Scientist: The target is a HicB family protein from Cyanophyceae: MLTYKGYTGNIEIDLDTGILFGRVLDIKDVITFQGQTVEEARQEFYNSIDDYLEFCEELGETPEQPLADQLTFQKTP

The starting antibody Fv, numbered sequentially along each chain, is: VH: QVQLQQSGAELMKPGASVKISCKATGYISRNVSIEWVKQRPGHGLEWIGEINPYYGNTHYNEKFKGKATFTADKSSNTAYMQLSSLTSEDSAVYYCARNPNFRGYGIYYWGQGTSVTVSS VL: DIKMTQSPSSMYASLGERVTITCKASQDIGDYLNWFQQKPGKSPKTLIYRADSLLDGVPSRFSGSGSGQDYSLTISSLEYEDMGIYYCLQSYDYPFTFGSGTKLEIK

A model of the two together, with the target as the first chain:
């Protein structure tokens, strides 16, 4: 599970092509990324979030924040 | 700020192929698609399909499969549409347009259009 | 394919008049609805995204409304510069489909 600037993402593999692709989780906006290696996919996850934030700024839109996770809020010893 | 610049008008002969370019400037996102749209007098606007210019993923309207082919050069932020086997029905203005692919945004910015005229 | 039924196909209206143009989708499109304006000899210009959100720089006299299958574009007080052809687009499902257009002319 990937994390960056408060966003989380996952990576899946397309078995036919070997391409790793993924999506940012727990938001309604669609932010996707892909790469040929885990290292590349991780970097593309970072880059895709930065692209999203820049695009929201261009539009004058507030970026969607991930939903507050009740498990994260309750996750204390 | 200039968003999308298309190549110039084309005068073509039947049976030829033409390649229209669409250079994106400003913000290019890995999540953005370039949409291709045909406008012919009396036929309104028709969606041809889309390409993600960064990753190369495509979707085509079935009506244009075999007619239109999308490619992209991510190093120059340029998308291309090739039209093959031109006929007079392909005479139209062709637009590229930016789709940010976020929920419900749809087509956001339009290019200036490229006129294609196929002589008889 | 999702059919977009736009009405009216053309209309005449007076300066200052309230104008409403409608699009009906053949199924629920989840507010994946744009409105565009095209002036003669120009490319289309996006007015509304997500059914009711005004693009930055679009005059506030324009508004979008609706949900599900039924959507409207309203111009609260018609100005001379609003003359042109208006289109809707659904981007809910492939292939994306446009309404047939509404030509707006000023008397």
């Amino acid at each position: 599970m990937l994390t960056y600037k408060g966003y989380t993402g996952n990576i899946e593999i397309d078995l036919d092509t070997g391409i790793l692709f993924g999506r940012v989780l727990d938001i309604k906006d669609v932010i996707t990324f892909q790469g040929q290696t885990v290292e590349e996919a991780r970097q593309e996850f970072y880059n895709s979030i930065d692209d999203y934030l820049e695009f929201c700024e261009e539009l004058g839109e507030t970026p969607e924040q991930p939903l507050a996770d009740q498990l994260t809020f309750q996750k204390t010893p | 700020q200039v968003q999308l610049q298309q190549s110039g008008a084309e005068l073509m002969k039947p049976g030829a192929s033409v390649k229209i370019s669409c250079k994106a400037t400003g913000y290019i996102s890995r999540n953005v698609s370039i949409e291709w749209v045909k406008q012919r007098p009396g036929h309104g606007l028709e969606w041809i399909g889309e390409i993600n210019p960064y990753y190369g993923n495509t979707h085509y309207n079935e009506k244009f499969k075999g007619k239109a082919t999308f490619t992209a050069d991510k190093s120059s932020n340029t998308a291309y549409m090739q039209l093959s086997s031109l006929t007079s029905e392909d005479s139209a203005v062709y637009y590229c347009a930016r789709n940010p692919n976020f929920r419900g945004y749809g087509i956001y910015y339009w290019g200036q259009g490229t006129s294609v005229t196929v002589s008889s | 394919d999702i059919k977009m039924t736009q009405s009216p196909s053309s209309m005449y209206a007076s300066l200052g008049e309230r104008v409403t143009i409608t699009c009906k989708a053949s199924q629920d499109i989840g507010d994946y609805l744009n409105w565009f304006q095209q002036k003669p000899g120009k490319s289309p210009k996006t007015l509304i995204y997500r059914a009711d959100s005004l693009l930055d720089g679009v005059p506030s006299r324009f508004s979008g409304s609706g949900s599900g299958q039924d959507y409207s574009l309203t111009i609260s007080s018609l100005e001379y510069e609003d003359m042109g052809i208006y289109y809707c687009l659904q981007s809910y499902d492939y292939p994306f489909t446009f309404g047939s257009g509404t030509k707006l002319e000023i008397k």

Everything said here about binding comes from computed structures, not measurements.

What do heavy S29K and P100S do?

Colleague: They bring a predicted gain, and this variant becomes the template. Heavy K29 only grazes target D51, where serine packed, and position 100 lets go of target F55. As the pose shifts, heavy N101 takes over against target F55, while heavy F102 meets target I31 and pairs backbones with target V30. The benefit may come from reseating the loop.

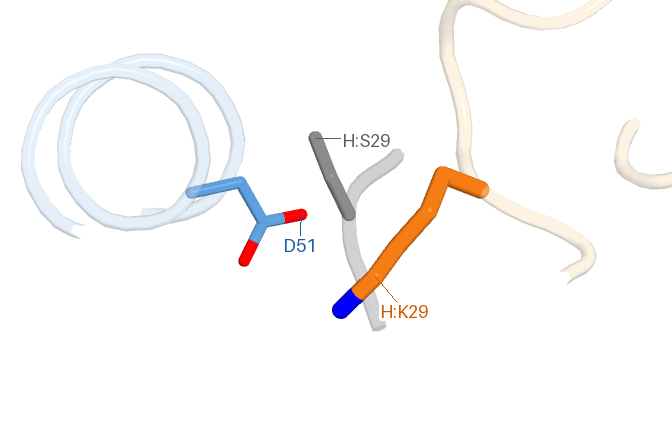
Heavy S29K beside target D51, with the old side chain gray, the new orange and the target blue. Each close-up shows one of several predicted models, with close polar atoms joined by dashes; the text counts only contacts that most of the models share.

Scientist: And heavy N31H, N101F and R103L?

Colleague: The predicted effect is negative. Histidine keeps the hydrogen bonds to target T32 but loses the one to S48. Phenylalanine leaves target F55, and leucine trades salt bridges with target D29 and E61 for packing on F55 and E61. The pose also moves, so blame is hard to assign.

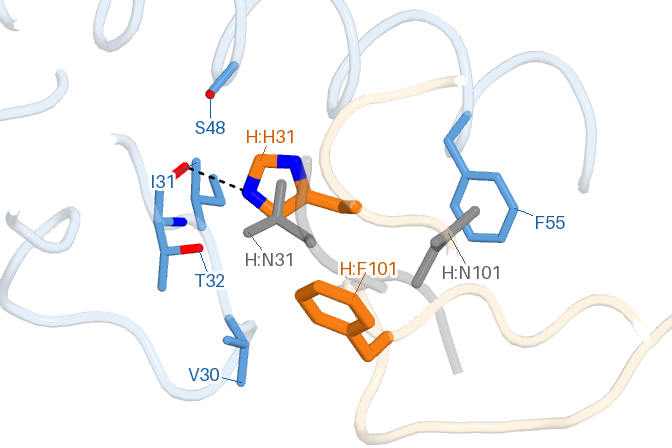
Heavy N31H and N101F with target V30, T32, S48 and F55.

Scientist: What about heavy R103L with G104H and G106I?

Colleague: That is a predicted gain, and the new template. Leucine again gives up the salt bridges, but in a shifted pose both it and histidine form backbone hydrogen bonds with target D29. Leucine and isoleucine pack against target F55. The glycines offered almost no contact, so covering this hydrophobic surface plausibly helps.

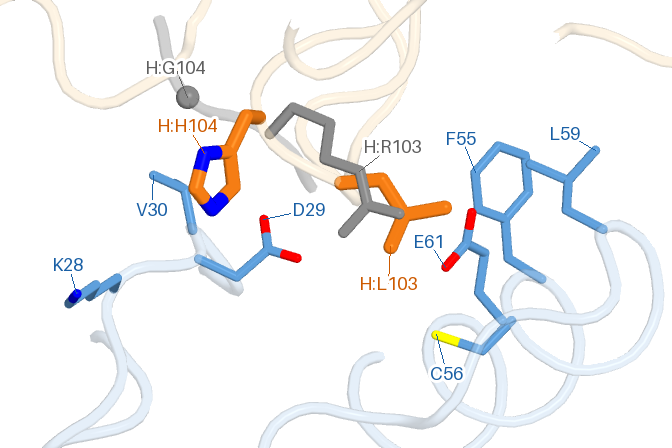
Heavy R103L and G104H among target D29, V30, F55 and E61.

Scientist: How do heavy N31S and L103A fare?

Colleague: They give a large predicted loss. Serine, shorter than asparagine, loses the hydrogen bonds to target T32 and S48. Alanine touches target V30 instead of D29, F55 and E61. Both seem too small to reach the old partners.

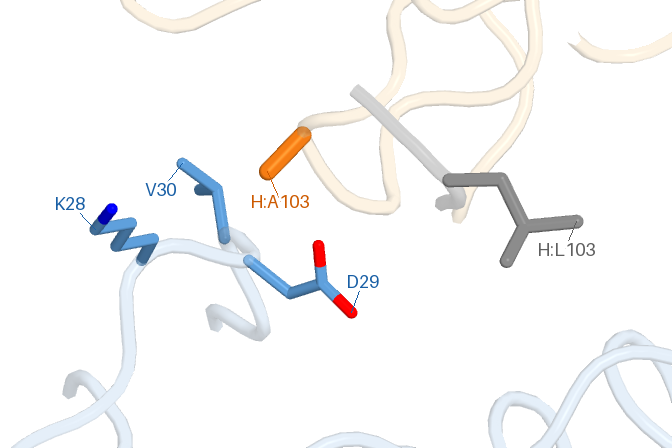
Heavy L103A near target D29 and V30, with the old binder overlaid on the new pose.

Scientist: Suppose we take heavy I106M and light Y32I.

Colleague: The predicted effect is negative. Methionine keeps target F55 and adds L59, but isoleucine has no hydroxyl to maintain tyrosine's hydrogen bond to the target K28 backbone. Heavy L103 and H104 also lose their bonds to target D29, suggesting that light Y32 steadies this edge.

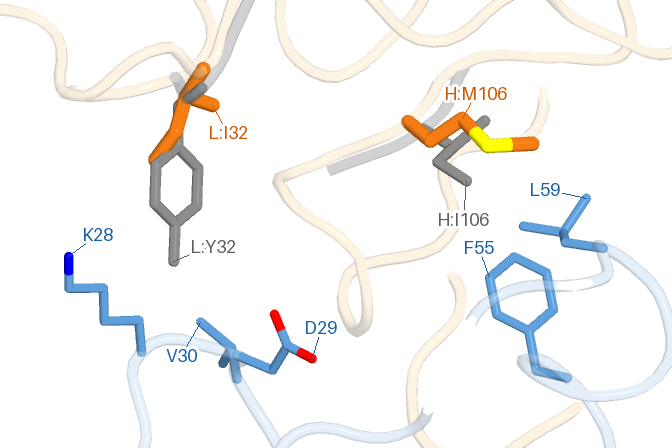
Heavy I106M and light Y32I with target K28, F55 and L59.

Scientist: Heavy F102V with light L55W?

Colleague: A large predicted loss follows. Phenylalanine spans target I31, D51, Y52 and F55, whereas valine reaches only the last two. Tryptophan's added packing on target L59 apparently cannot make up for that.

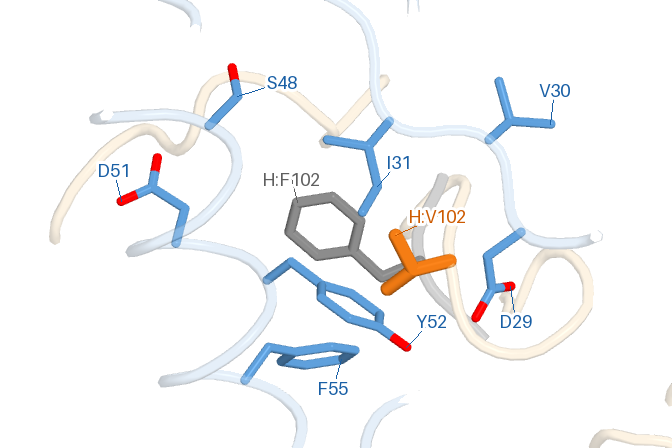
Heavy F102V among target I31, D51, Y52 and F55.

Scientist: What happens with heavy N31Q and L103F?

Colleague: The predicted effect is strongly negative. Glutamine retains the bonds to target T32 and S48, and phenylalanine adds target Y52, C56 and L59. Elsewhere, though, heavy R30 loses its salt bridge with target D51, and heavy Y55 loses target F33 and its bond to the Q34 backbone. The extra bulk may disturb these neighboring anchors.

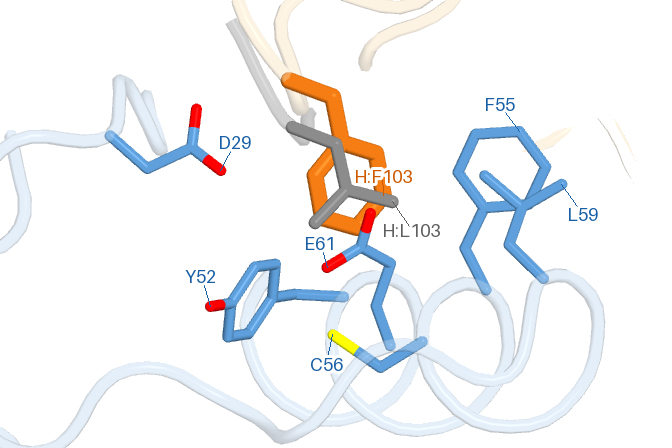
Heavy L103F with target Y52, F55, C56, L59 and E61.

Scientist: And heavy Y55N with light R50K?

Colleague: The predicted loss is large. Tyrosine packs on target F33 and Q34 and hydrogen-bonds to E44 and the Q34 backbone, while asparagine keeps only the Q34 packing. Lysine preserves the salt bridge to target E61, making the missing tyrosine the likelier cause.

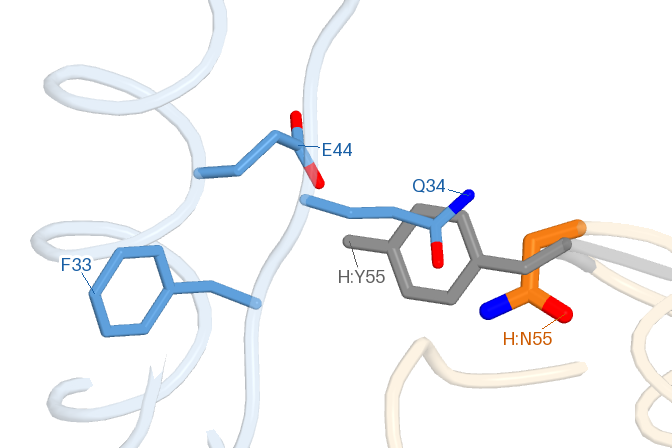
Heavy Y55N beside target F33, Q34 and E44.

Scientist: What about heavy N101P and L103R?

Colleague: Together they give a predicted loss. Proline contacts target F55 in place of V30, and arginine restores the salt bridges to target D29 and E61. But the pose shifts, position 103 leaves target F55, and both backbone bonds to target D29 disappear. Pairing charges does not seem to be enough here.

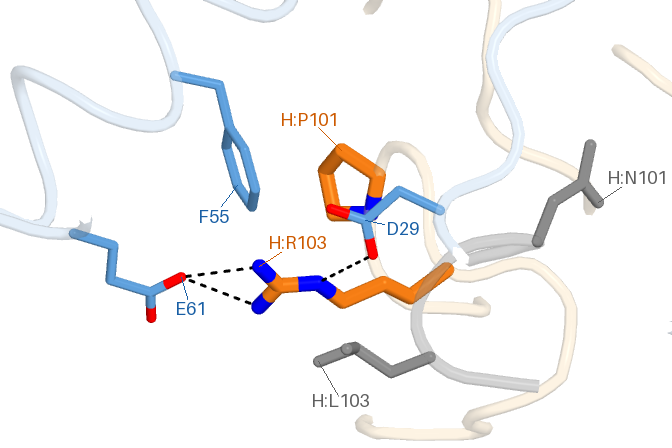
Heavy L103R and N101P with target D29, F55 and E61, the old binder overlaid on the new pose.

Scientist: How about heavy F102Y and H104E, plus light Y32A?

Colleague: The predicted effect is sharply negative. Heavy Y102 retains phenylalanine's packing and adds a backbone bond to target V30. Glutamate, however, loses histidine's hold on target D29, perhaps through charge repulsion, and alanine drops the bond to target K28.

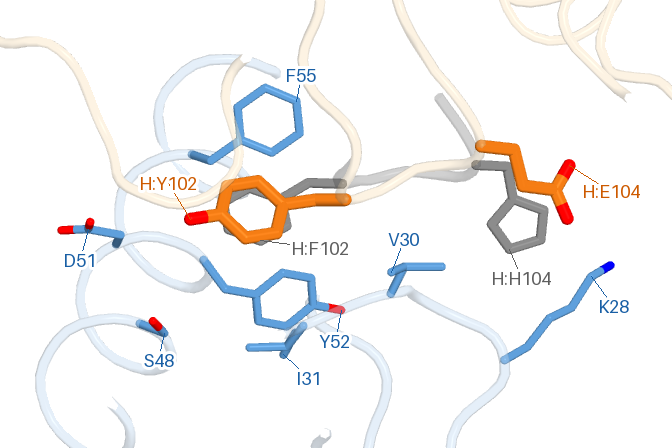
Heavy F102Y and H104E with target K28, V30, Y52 and F55.

Scientist: Heavy Y55V and light Y32T?

Colleague: That pair produces a large predicted loss. Valine keeps only packing on target Q34, and threonine has no lasting contact, probably because its hydroxyl cannot reach target K28. Heavy R30 also loses its salt bridge to target D51.

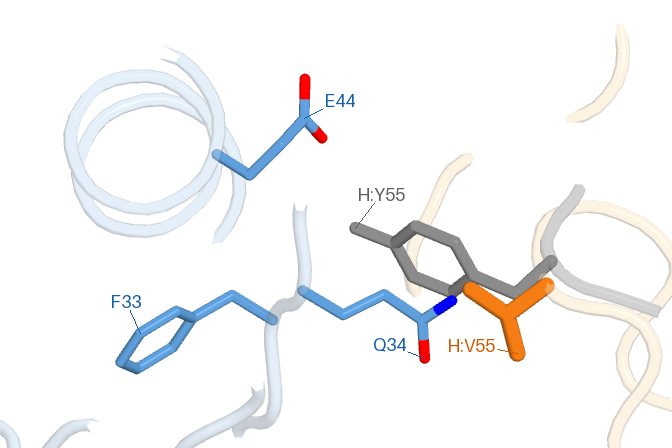
Heavy Y55V near target F33, Q34 and E44.

Scientist: What comes of heavy Y55S and light D56Y?

Colleague: A large predicted loss, with no reliable pose from which to read new contacts. The aspartate only brushed target E58, so removing tyrosine's ring and hydrogen bonds is the more plausible cause.

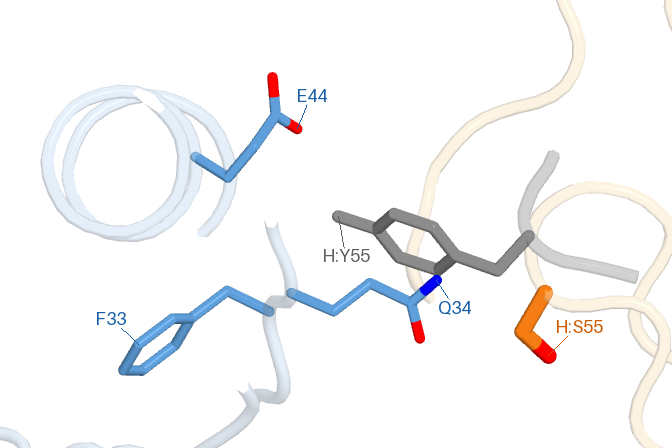
Heavy Y55S with target F33, Q34 and E44.

Scientist: And heavy Y55Q with F102P?

Colleague: The predicted effect is strongly negative, and the binder's placement is too uncertain to interpret. Both replacements remove aromatic rings with broad contacts, one at target F33 and Q34, the other around target Y52 and F55.

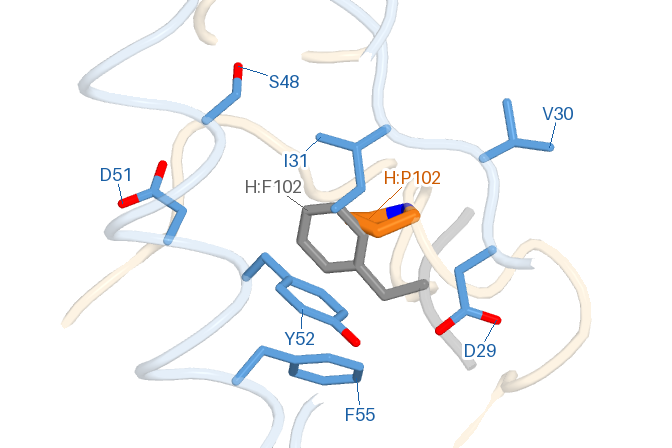
Heavy F102P with target I31, D51, Y52 and F55.

Scientist: What do heavy N101V and light D56S do?

Colleague: They lead to a predicted loss. Valine only skims target D29 and V30, where asparagine packed on V30, and serine loses a faint contact with target E58. Heavy H104 also comes off target D29, so the branched valine may unsettle the loop.

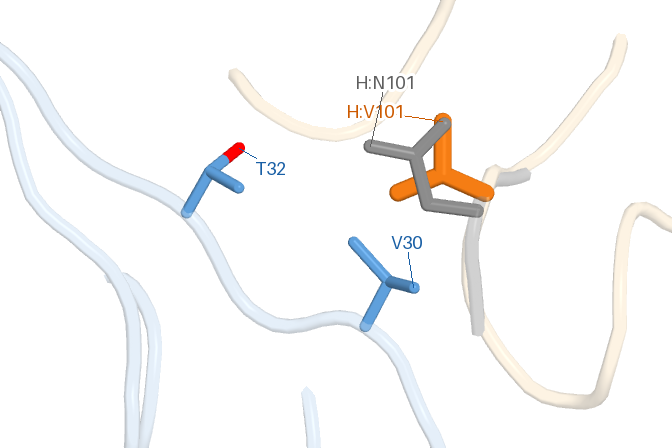
Heavy N101V near target V30 and T32.

Scientist: And heavy N101F with light D93E?

Colleague: The predicted effect is positive, making this the template. Phenylalanine packs on target V30 as asparagine did, and light position 93 has no stable contact either way. Heavy Y105 gains target V30 and heavy N31 packs on target T32, though heavy Y108 leaves target F55. A ring may suit the hydrophobic V30, but N101F also appeared in an earlier predicted loss, so its surroundings probably matter.

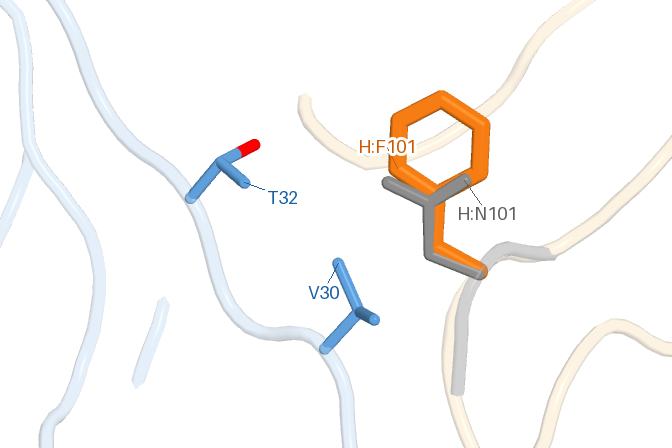
Heavy N101F beside target V30 and T32.

Scientist: What about heavy F102V with H104M?

Colleague: The result is a large predicted loss. Valine gives up all of phenylalanine's packing and just grazes target V30, while methionine loses target K28 and D29. Heavy L103 also leaves target F55, suggesting that these loop residues support one another.

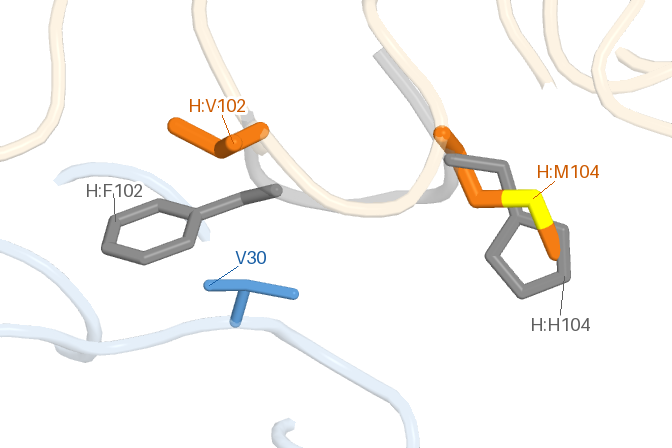
Heavy F102V and H104M near target V30, with the old binder overlaid on the new pose.

Scientist: Which design is best overall?

Colleague: The template carrying heavy S29K, P100S, N101F, R103L, G104H and G106I with light D93E. It shows a large predicted gain over the start, with moderate confidence in the modelled interface.

Its sequence is: VH: QVQLQQSGAELMKPGASVKISCKATGYIKRNVSIEWVKQRPGHGLEWIGEINPYYGNTHYNEKFKGKATFTADKSSNTAYMQLSSLTSEDSAVYYCARNSFFLHYIIYYWGQGTSVTVSS VL: DIKMTQSPSSMYASLGERVTITCKASQDIGDYLNWFQQKPGKSPKTLIYRADSLLDGVPSRFSGSGSGQDYSLTISSLEYEDMGIYYCLQSYEYPFTFGSGTKLEIK

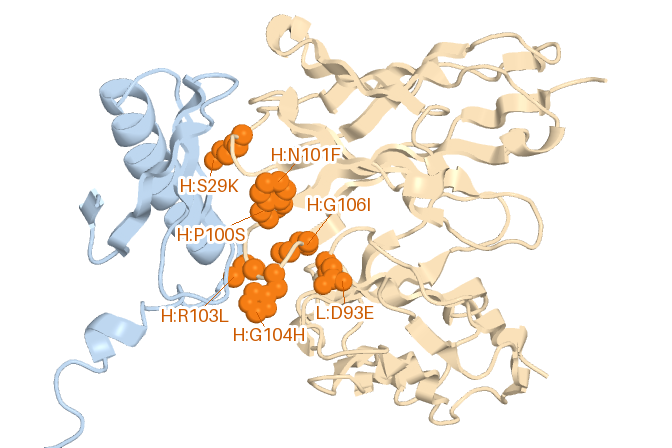
The final complex, with the target pale blue, the binder pale orange and the changed side chains as orange spheres.

Scientist: So what does this target want from a binder?

Colleague: The predictions favor hydrophobic cover around target F55: an aromatic ring at heavy 102 and medium aliphatic side chains at heavy 103 and 106, with heavy F101 against target V30. They also favor tyrosine at heavy 55 for target F33, Q34 and E44, and asparagine at heavy 31 for target T32 and S48. Heavy H104 and light Y32 secure the edge at target K28 and D29.

Positive charges complement the surrounding acids: heavy K29 meets target E54, heavy R30 meets target E44 and D51, and light R50 meets target E61.

The predictions argue against shrinking heavy Y55, heavy F102 or light Y32, placing an acid at heavy 104, or exchanging heavy N31 or L103 for smaller or bulkier residues. Because the replacements come in groups, each single-position preference remains an inference.